# Mutating a minibinder against a Campylobacter DUF1425 lipoprotein

The site on this target, a putative periplasmic lipoprotein (DUF1425 domain) from Campylobacter, poses a problem of mixed chemistry. Its strands and loops set leucines and isoleucines among acidic and basic side chains, so a partner has to cover hydrophobic patches while accommodating charges and exposed backbone. Every structure and outcome here was computed, and none was measured in an assay.

Target sequence: MKKLAMFLICAMLFGCAGNSDIVLGDNGYNSNLVSLEAIDRDIVQGINHRFNDLGLLEFQVILKSNSEMDVAYKVIWLDESGFELRNSIDESYKVLRLNANRQISINKLAQDKRAKSFKIYLTTKGL

Starting binder, 63 residues: DPEILSDEEYAKEYAAFIKRNMGAARLFLADFSSRMRRLIRRALLERYGIDASEIDFADDDDD

Structure prediction before any mutation:
Amino acid sequence: MKKLAMFLICAMLFGCAGNSDIVLGDNGYNSNLVSLEAIDRDIVQGINHRFNDLGLLEFQVILKSNSEMDVAYKVIWLDESGFELRNSIDESYKVLRLNANRQISINKLAQDKRAKSFKIYLTTKGL
Amino acid sequence: DPEILSDEEYAKEYAAFIKRNMGAARLFLADFSSRMRRLIRRALLERYGIDASEIDFADDDDD
């Protein structure tokens, strides 16, 4: 039986109550999960992460800028011991365009069940 | 490797993930190869009836 179905039944109208499997850092910025370089901390609006029913790690980083800009990001998946797991999708920085005053999310799902944690690097340097 | 999902399995799980996390935030698929993007869009449409254009992708897929 999928826990997600029970979750939806119990708390679909109140997201925080129904998201018991989601671990949130501090509002917007969490130095254990997010590293910022040459980026206003206020651009990071929130970070959500959880394990899905298959044991795959999911996370979401919500971004919003007051001005149009490009942001480079790189994701590192970590195993139980904290060692980096190599992944062809996430091996390099990707560039994301932020439109002024519009929220956008970076949504990552681990393809490897060994991923137990993550780190995301955000920078405007070199752009 | 049994701990790593195939691309087809991954695309279905990714579609389920973004279905659960859809909101006002824009979503983009720039992370993915063209093949993976097609698999994800197919999964969104076939399983959830979601046209990927409704999610406001940051990636311009006017091709």
């Amino acid at each position: 039986m999928k826990k997600l179905a029970m979750f939806l039944i119990c708390a679909m109208l109140f997201g925080c109550a129904g998201n018991s499997d989601i671990v949130l850092g501090d509002n917007g910025y969490n130095s254990n999960l997010v590293s910022l370089e040459a980026i206003d901390r206020d651009i990071v609006q929130g970070i959500n992460h959880r394990f899905n029913d298959l044991g795959l790690l999911e996370f979401q980083v919500i971004l919003k800028s007051n001005s149009e800009m490009d942001v480079a990001y790189k994701v590192i998946w970590l195993d139980e011991s904290g060692f980096e797991l190599r992944n062809s999708i996430d091996e390099s920085y990707k560039v994301l365009r932020l439109n002024a005053n519009r929220q956008i999310s970076i949504n990552k799902l681990a393809q490897d069940k060994r991923a137990k944690s993550f780190k995301i690097y955000l920078t405007t340097k070199g752009l | 490797d049994p701990e790593i999902l195939s691309d087809e399995e991954y695309a279905k799980e990714y579609a389920a993930f973004i279905k659960r996390n859809m909101g006002a935030a824009r979503l983009f698929l720039a992370d993915f190869s063209s093949r993976m993007r097609r698999l994800i869009r197919r999964a969104l449409l076939e399983r959830y009836g979601i046209d990927a254009s409704e999610i406001d992708f940051a990636d311009d897929d006017d091709d």

In the starting model, the binder's N-terminal loop ran along target residues Q111 to R114, its first helix lay over N107 to Q111, and its second helix reached Y73, L96 and I104 of the target. All mutations were in the binder, and each mutant was built from and compared with the best design so far.

## L5Y + Y10H + E13V + A25K

The L5Y + Y10H + E13V + A25K mutant was predicted to bind far more loosely than the starting design. Binder L5 had rested on target L56 and hydrogen-bonded to Q111, while binder Y10 had covered target L109, A110 and Q111. E13 and A25 had lain against the target's L54 and Q103 to S105, respectively. No reliable pose emerged, so the loss could not be traced to one mutation.

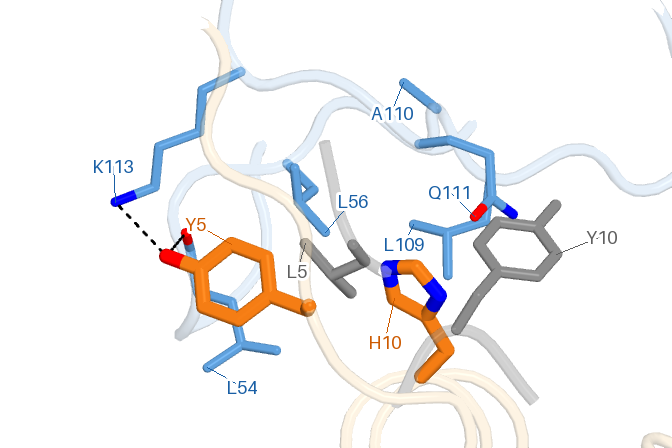
L5Y + Y10H near target L56, L109 and Q111, with old side chains in gray, new ones in orange and target residues in blue. Throughout, dashed lines are the polar contacts of just the one model drawn; the text goes by what most predictions agree on, which may be fewer bonds.

## E3A + Y10F + N21P + L39E

Under E3A + Y10F + N21P + L39E, the computed interface became much weaker. Alanine could not keep binder E3's salt bridge to target R114, and phenylalanine lacked the hydroxyl that presumably bonded Y10 to the target's L109 backbone. Binder N21 had only grazed the target, and L39 had no lasting contact. The mutant's placement was too uncertain to separate these effects.

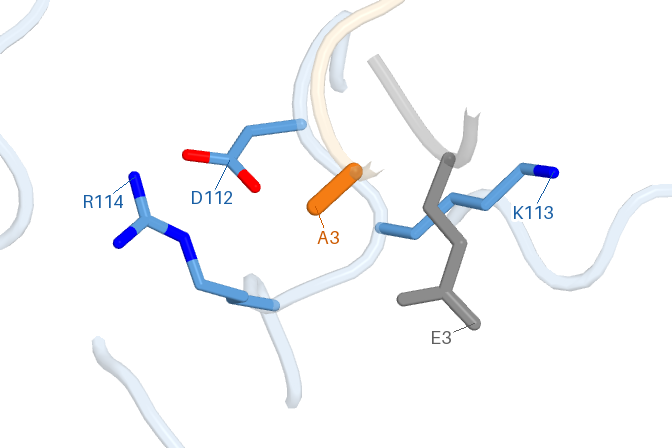
E3A beside target D112, K113 and R114.

## F28Y + D31P + F32W + D56H

Adding F28Y + D31P + F32W + D56H was expected to weaken binding. In and just after the second helix, Y28 kept target Y73 and L96 but lost I104, while W32 still met target I89. Salt bridges from binder D31 to target K108 and from binder D56 to target R102 disappeared, as did binder Y14's bond to the target's N107 backbone. Proline may also have strained the helix.

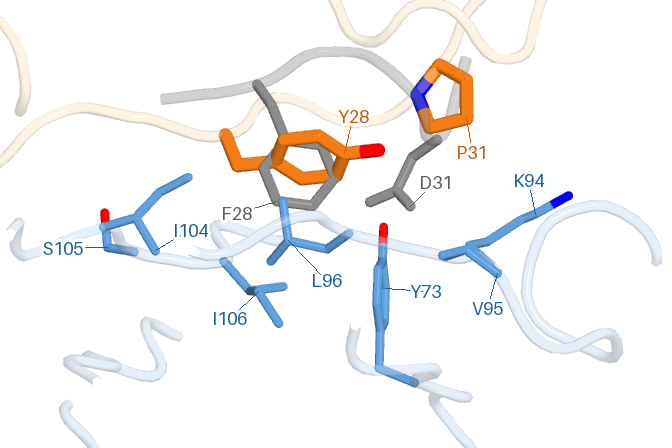
F28Y + D31P with target Y73, K94, L96 and I104.

## L5M + D7Q

The prediction for L5M + D7Q was a large loss of binding. Binder M5 still lay against target L56, but the backbone hydrogen bonding from that position to target Q111 was gone. Q7, in the first helix, also gave up the bond that D7 had made to the same glutamine. Keeping a hydrophobic contact apparently did not make up for losing the polar hold on Q111.

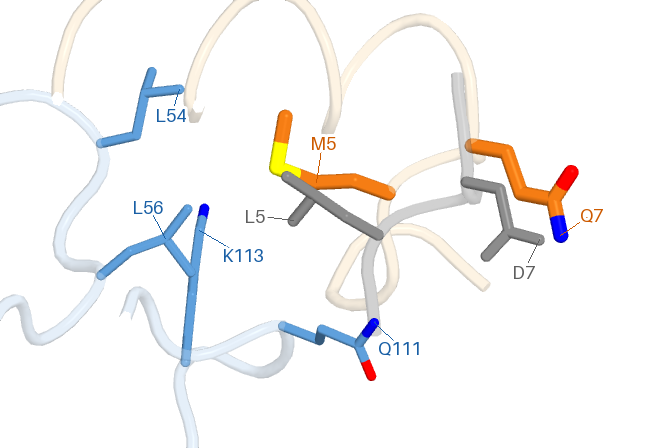
L5M + D7Q near target L54, L56, Q111 and K113.

## E13R + I18E

When E13R + I18E was introduced, predicted binding declined sharply. Both positions lay in the binder's first helix, where E13 had leaned on target L54 and I18 had just brushed target N107. One mutation reversed a charge, and the other put a charge in place of a hydrophobic side chain. No dependable pose resulted, and the modest original contacts did not explain so large a loss.

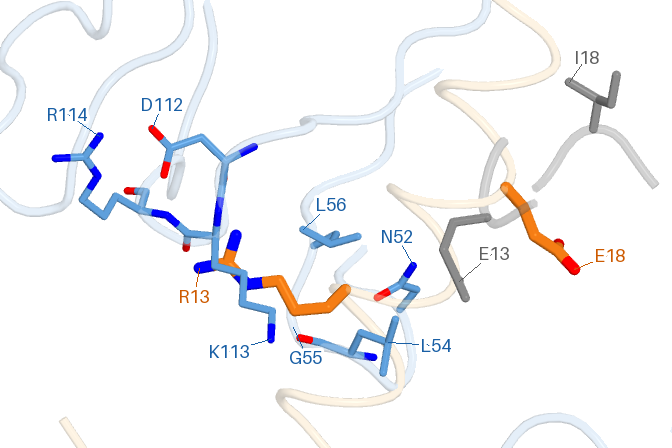
E13R + I18E laid onto the earlier design's pose, with target L54, L56, K113 and R114.

## D31S + A58D

The D31S + A58D mutant was predicted to bind more tightly, and it became the best design so far. Binder D31 had bridged to target K108 but also sat near the like-charged D90, whereas S31 rested against target K94. D58 lost alanine's faint contact with target L96 and I104. Binder L27 now settled on that pair and binder Y10 reached target I89, although binder R20 lost its salt bridge to target E58.

Relief of the repulsion at position 31 was a plausible cause, but the two mutations were not tested separately.

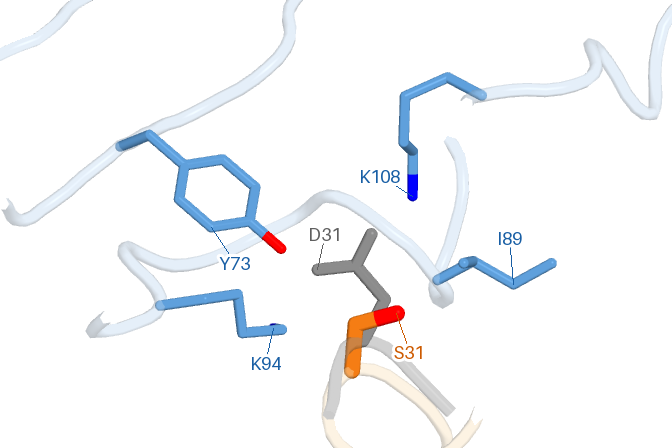
D31S among target Y73, I89, K94 and K108.

## F17Y + A25G

Under F17Y + A25G, the modelled interface became weaker. Binder F17 had nestled among target E58, N107, K108 and L109. Tyrosine added hydrogen bonds to the target's N107 and F59 backbone but left L109, while G25 only skimmed target Q103. The pose shifted, pulling binder Y10 off target I89 and binder L27 off target L96 and I104. The new polar bonds seemed a poor exchange for that packing, though glycine could also have loosened the second helix.

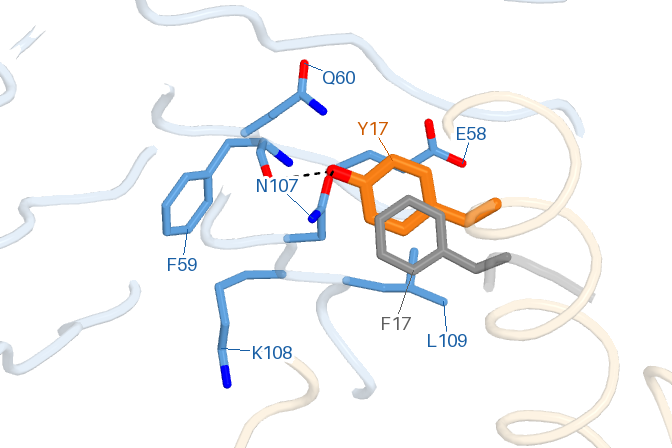
F17Y with target E58, F59, N107 and L109.

## E3A + Y10F + N21P + S31D

Adding E3A + Y10F + N21P + S31D was expected to make binding much weaker. In a shifted pose, binder A3 kept its backbone bond to target K113, and P21 had no regular contact. Binder F10 lost both target I89 and the hydrogen bond to the L109 backbone. The restored D31 bonded to target Y73 and bridged to K108, but again sat near D90. The missing hydroxyl and the returning repulsion were both reasonable suspects.

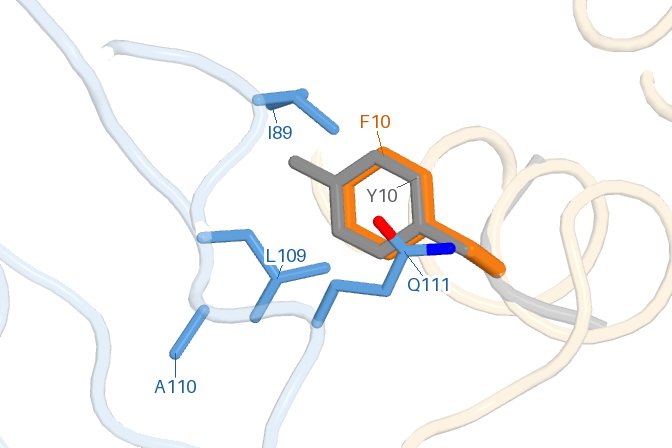
Y10F against target I89, L109, A110 and Q111.

## I4Q + L5H + F17Y + S31F

The prediction was that I4Q + L5H + F17Y + S31F greatly weakened binding. Polar side chains replaced the binder's I4 and L5, which had lain on target Q111, D112 and L56. F17 gained a hydroxyl, and a bulky ring replaced the serine beside target K94. With several parts of the interface altered and no trustworthy pose, the cause remained open.

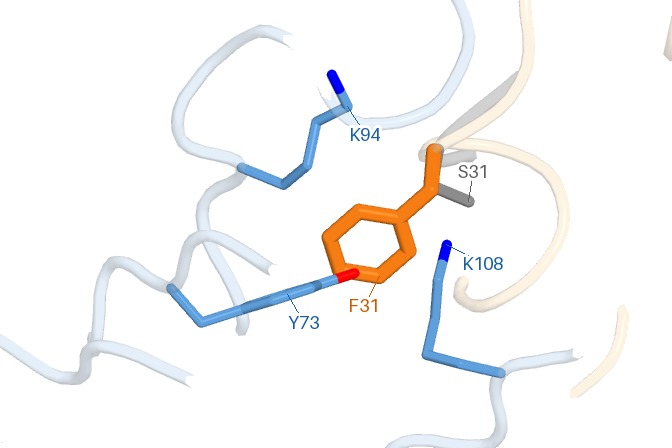
S31F laid onto the earlier design's pose, near target Y73, K94 and K108.

## F17Y + D60E

When F17Y + D60E was introduced, predicted binding declined. Binder Y17 hydrogen-bonded to target N107 but lost K108 and L109, and a regained salt bridge from binder R20 to target E58 did not compensate. Position 60 made no sustained contact before or after. Tyrosine was therefore the likelier cause, having now drawn position 17 away from the target's L109 in two different mutants.

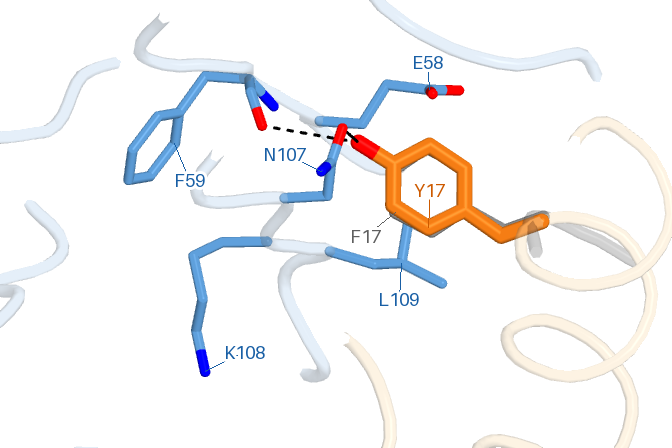
F17Y among target E58, N107, K108 and L109.

## D1L + S6K + F17L + F32Q

The D1L + S6K + F17L + F32Q mutant was predicted to bind far more loosely. It removed the acid with which binder D1 had paired with target R114 and put a lysine near target Q111. It also took away the binder's aromatic rings at 17 and 32, which had covered target L109 and I89. Lost hydrophobic coverage may have mattered, but the pose was too uncertain to confirm this.

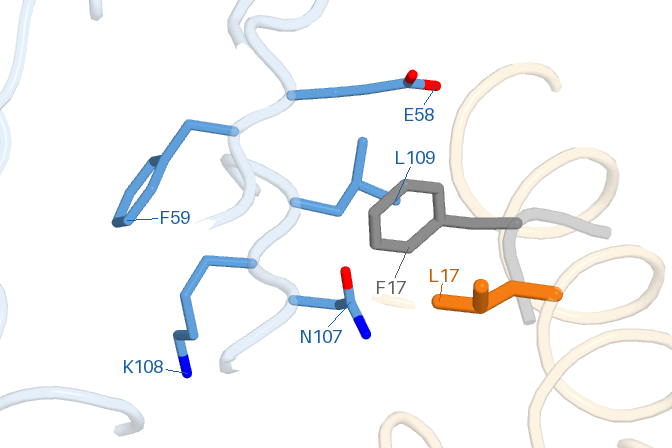
F17L laid onto the earlier design's pose, with target E58, N107, K108 and L109.

## D1L + Y14S + S31A + F32Y

Under D1L + Y14S + S31A + F32Y, the computed interface became neither stronger nor weaker, and the mutations were not kept. Binder L1 lost the salt bridge to target R114, S14 hardly reached target L109, and A31 only brushed target K94 and its neighbors. Binder Y32 stayed on target I89. These positions appeared tolerant, although new contacts, including binder R20's bridge to target E58, could have masked losses.

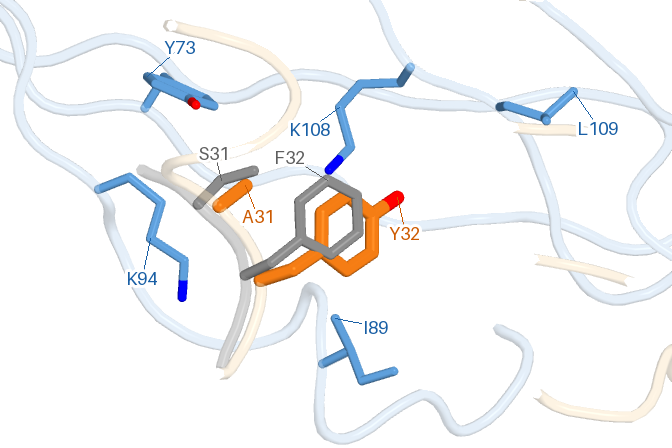
S31A + F32Y near target Y73, I89, K94 and K108.

## E3L + L5Q

Adding E3L + L5Q was expected to weaken binding greatly. The binder adopted a different pose in which neither position stayed in contact. Gone were binder E3's contacts with target K113 and R114, along with L5's packing on target L56 and its backbone bonding to Q111. A hydrophobic residue facing basic side chains and a polar one facing leucine probably suited this surface poorly.

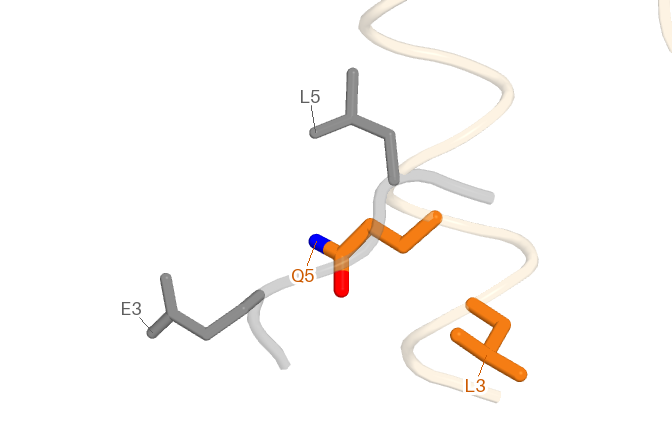
E3L + L5Q with the old binder laid onto the new pose, where no target residue is close enough to be drawn.

## L5T + Y10L + F17W + F32V

The prediction for L5T + Y10L + F17W + F32V was much weaker binding, with no credible pose. Smaller side chains replaced the binder residues that had covered target L56, I89 and L109, and Y10's hydroxyl was lost. Tryptophan, meanwhile, demanded more room between target E58 and L109. Largely hydrophobic replacements were not enough, which suggested that shape mattered too.

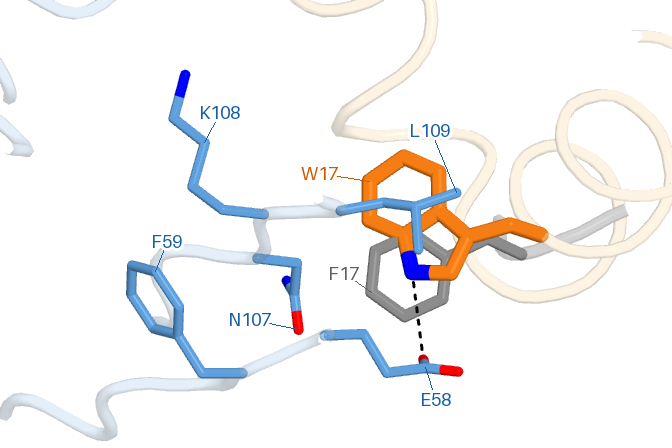
F17W with target E58, F59, N107, K108 and L109.

## E3Y + D7N + Y10N + F17L

When E3Y + D7N + Y10N + F17L was introduced, predicted binding fell steeply. The binder lost the acid facing target R114, the charge on the residue bonded to target Q111, and the rings of Y10 and F17 that had flanked target L109. The mutant could not be placed with confidence, so the share of each mutation was unknown.

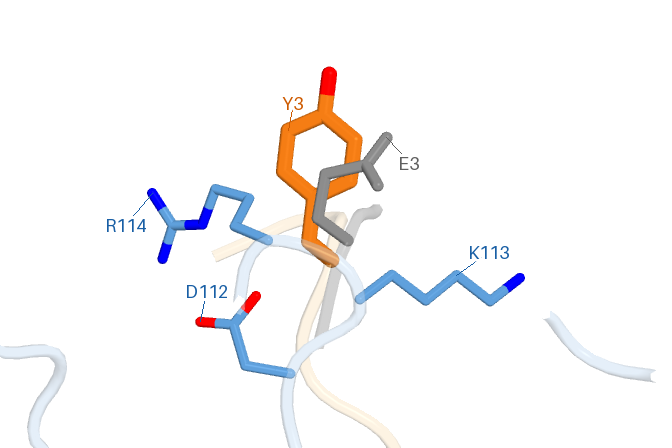
E3Y beside target D112, K113 and R114.

## L5M + L27A

The L5M + L27A mutant was predicted to bind far more loosely, and its pose was unresolved. Methionine at binder position 5 had earlier coincided with lost backbone bonding to target Q111. Alanine was probably too short to cover target L96 and I104 as binder L27 had. The pair may thus have loosened both ends of the interface.

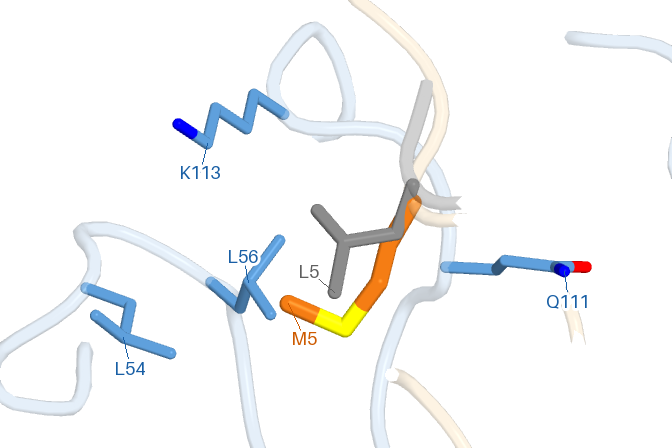
L5M near target L54, L56, Q111 and K113.

## E13A + R20E + L27I + D60E

Under E13A + R20E + L27I + D60E, the modelled interface became stronger, and all four mutations were carried forward. Binder I27 kept leucine's contacts with target L96 and I104. A13 only grazed target L54, L56 and L109, where glutamate had rested on L54. Positions 20 and 60 made no persistent contact before or after. Removing a charge beside those leucines may have helped, but the contacts did not explain the gain.

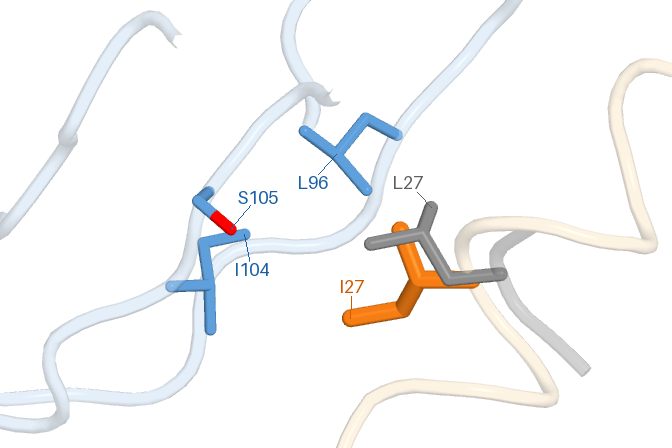
L27I against target L96, I104 and S105.

## The resulting design

The best design overall combined D31S + A58D with E13A + R20E + L27I + D60E. It was predicted to bind far better than the start, with a confidently modelled interface.

Final sequence: DPEILSDEEYAKAYAAFIKENMGAARIFLASFSSRMRRLIRRALLERYGIDASEIDFDDEDDD

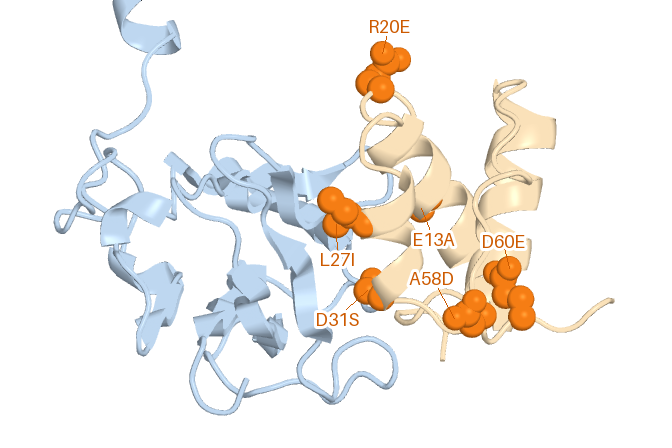
The whole final complex, with the target in pale blue, the binder in pale orange and side chains that differ from the start as orange spheres.

## What the target wants from a binder

The predictions favored an N-terminal loop held against the target's backbone, with binder E3 bonded to target K113 and L5 bonded to target Q111 while covering L56. Binder D7 added a further bond to that glutamine. Every mutant that replaced L5 fared far worse, even with methionine, though none changed it alone.

In the first helix, the predictions favored tyrosine at 10, combining a ring with a hydrogen bond to the target's L109 backbone, and phenylalanine at 17, lying among target E58 and N107 to L109. Farther along, they favored leucine or isoleucine at binder position 27 over target L96 and I104, and phenylalanine or tyrosine at 32 over target I89. Position 31 did best with a small, uncharged side chain, either serine or alanine.

They argued against an acid near target D90, a hydroxyl on the ring at binder position 17, and trading hydrophobic packing for extra polar bonds. Salt bridges to target E58 and K108 appeared dispensable. Because every mutant carried several mutations, these preferences remained inferences from combinations.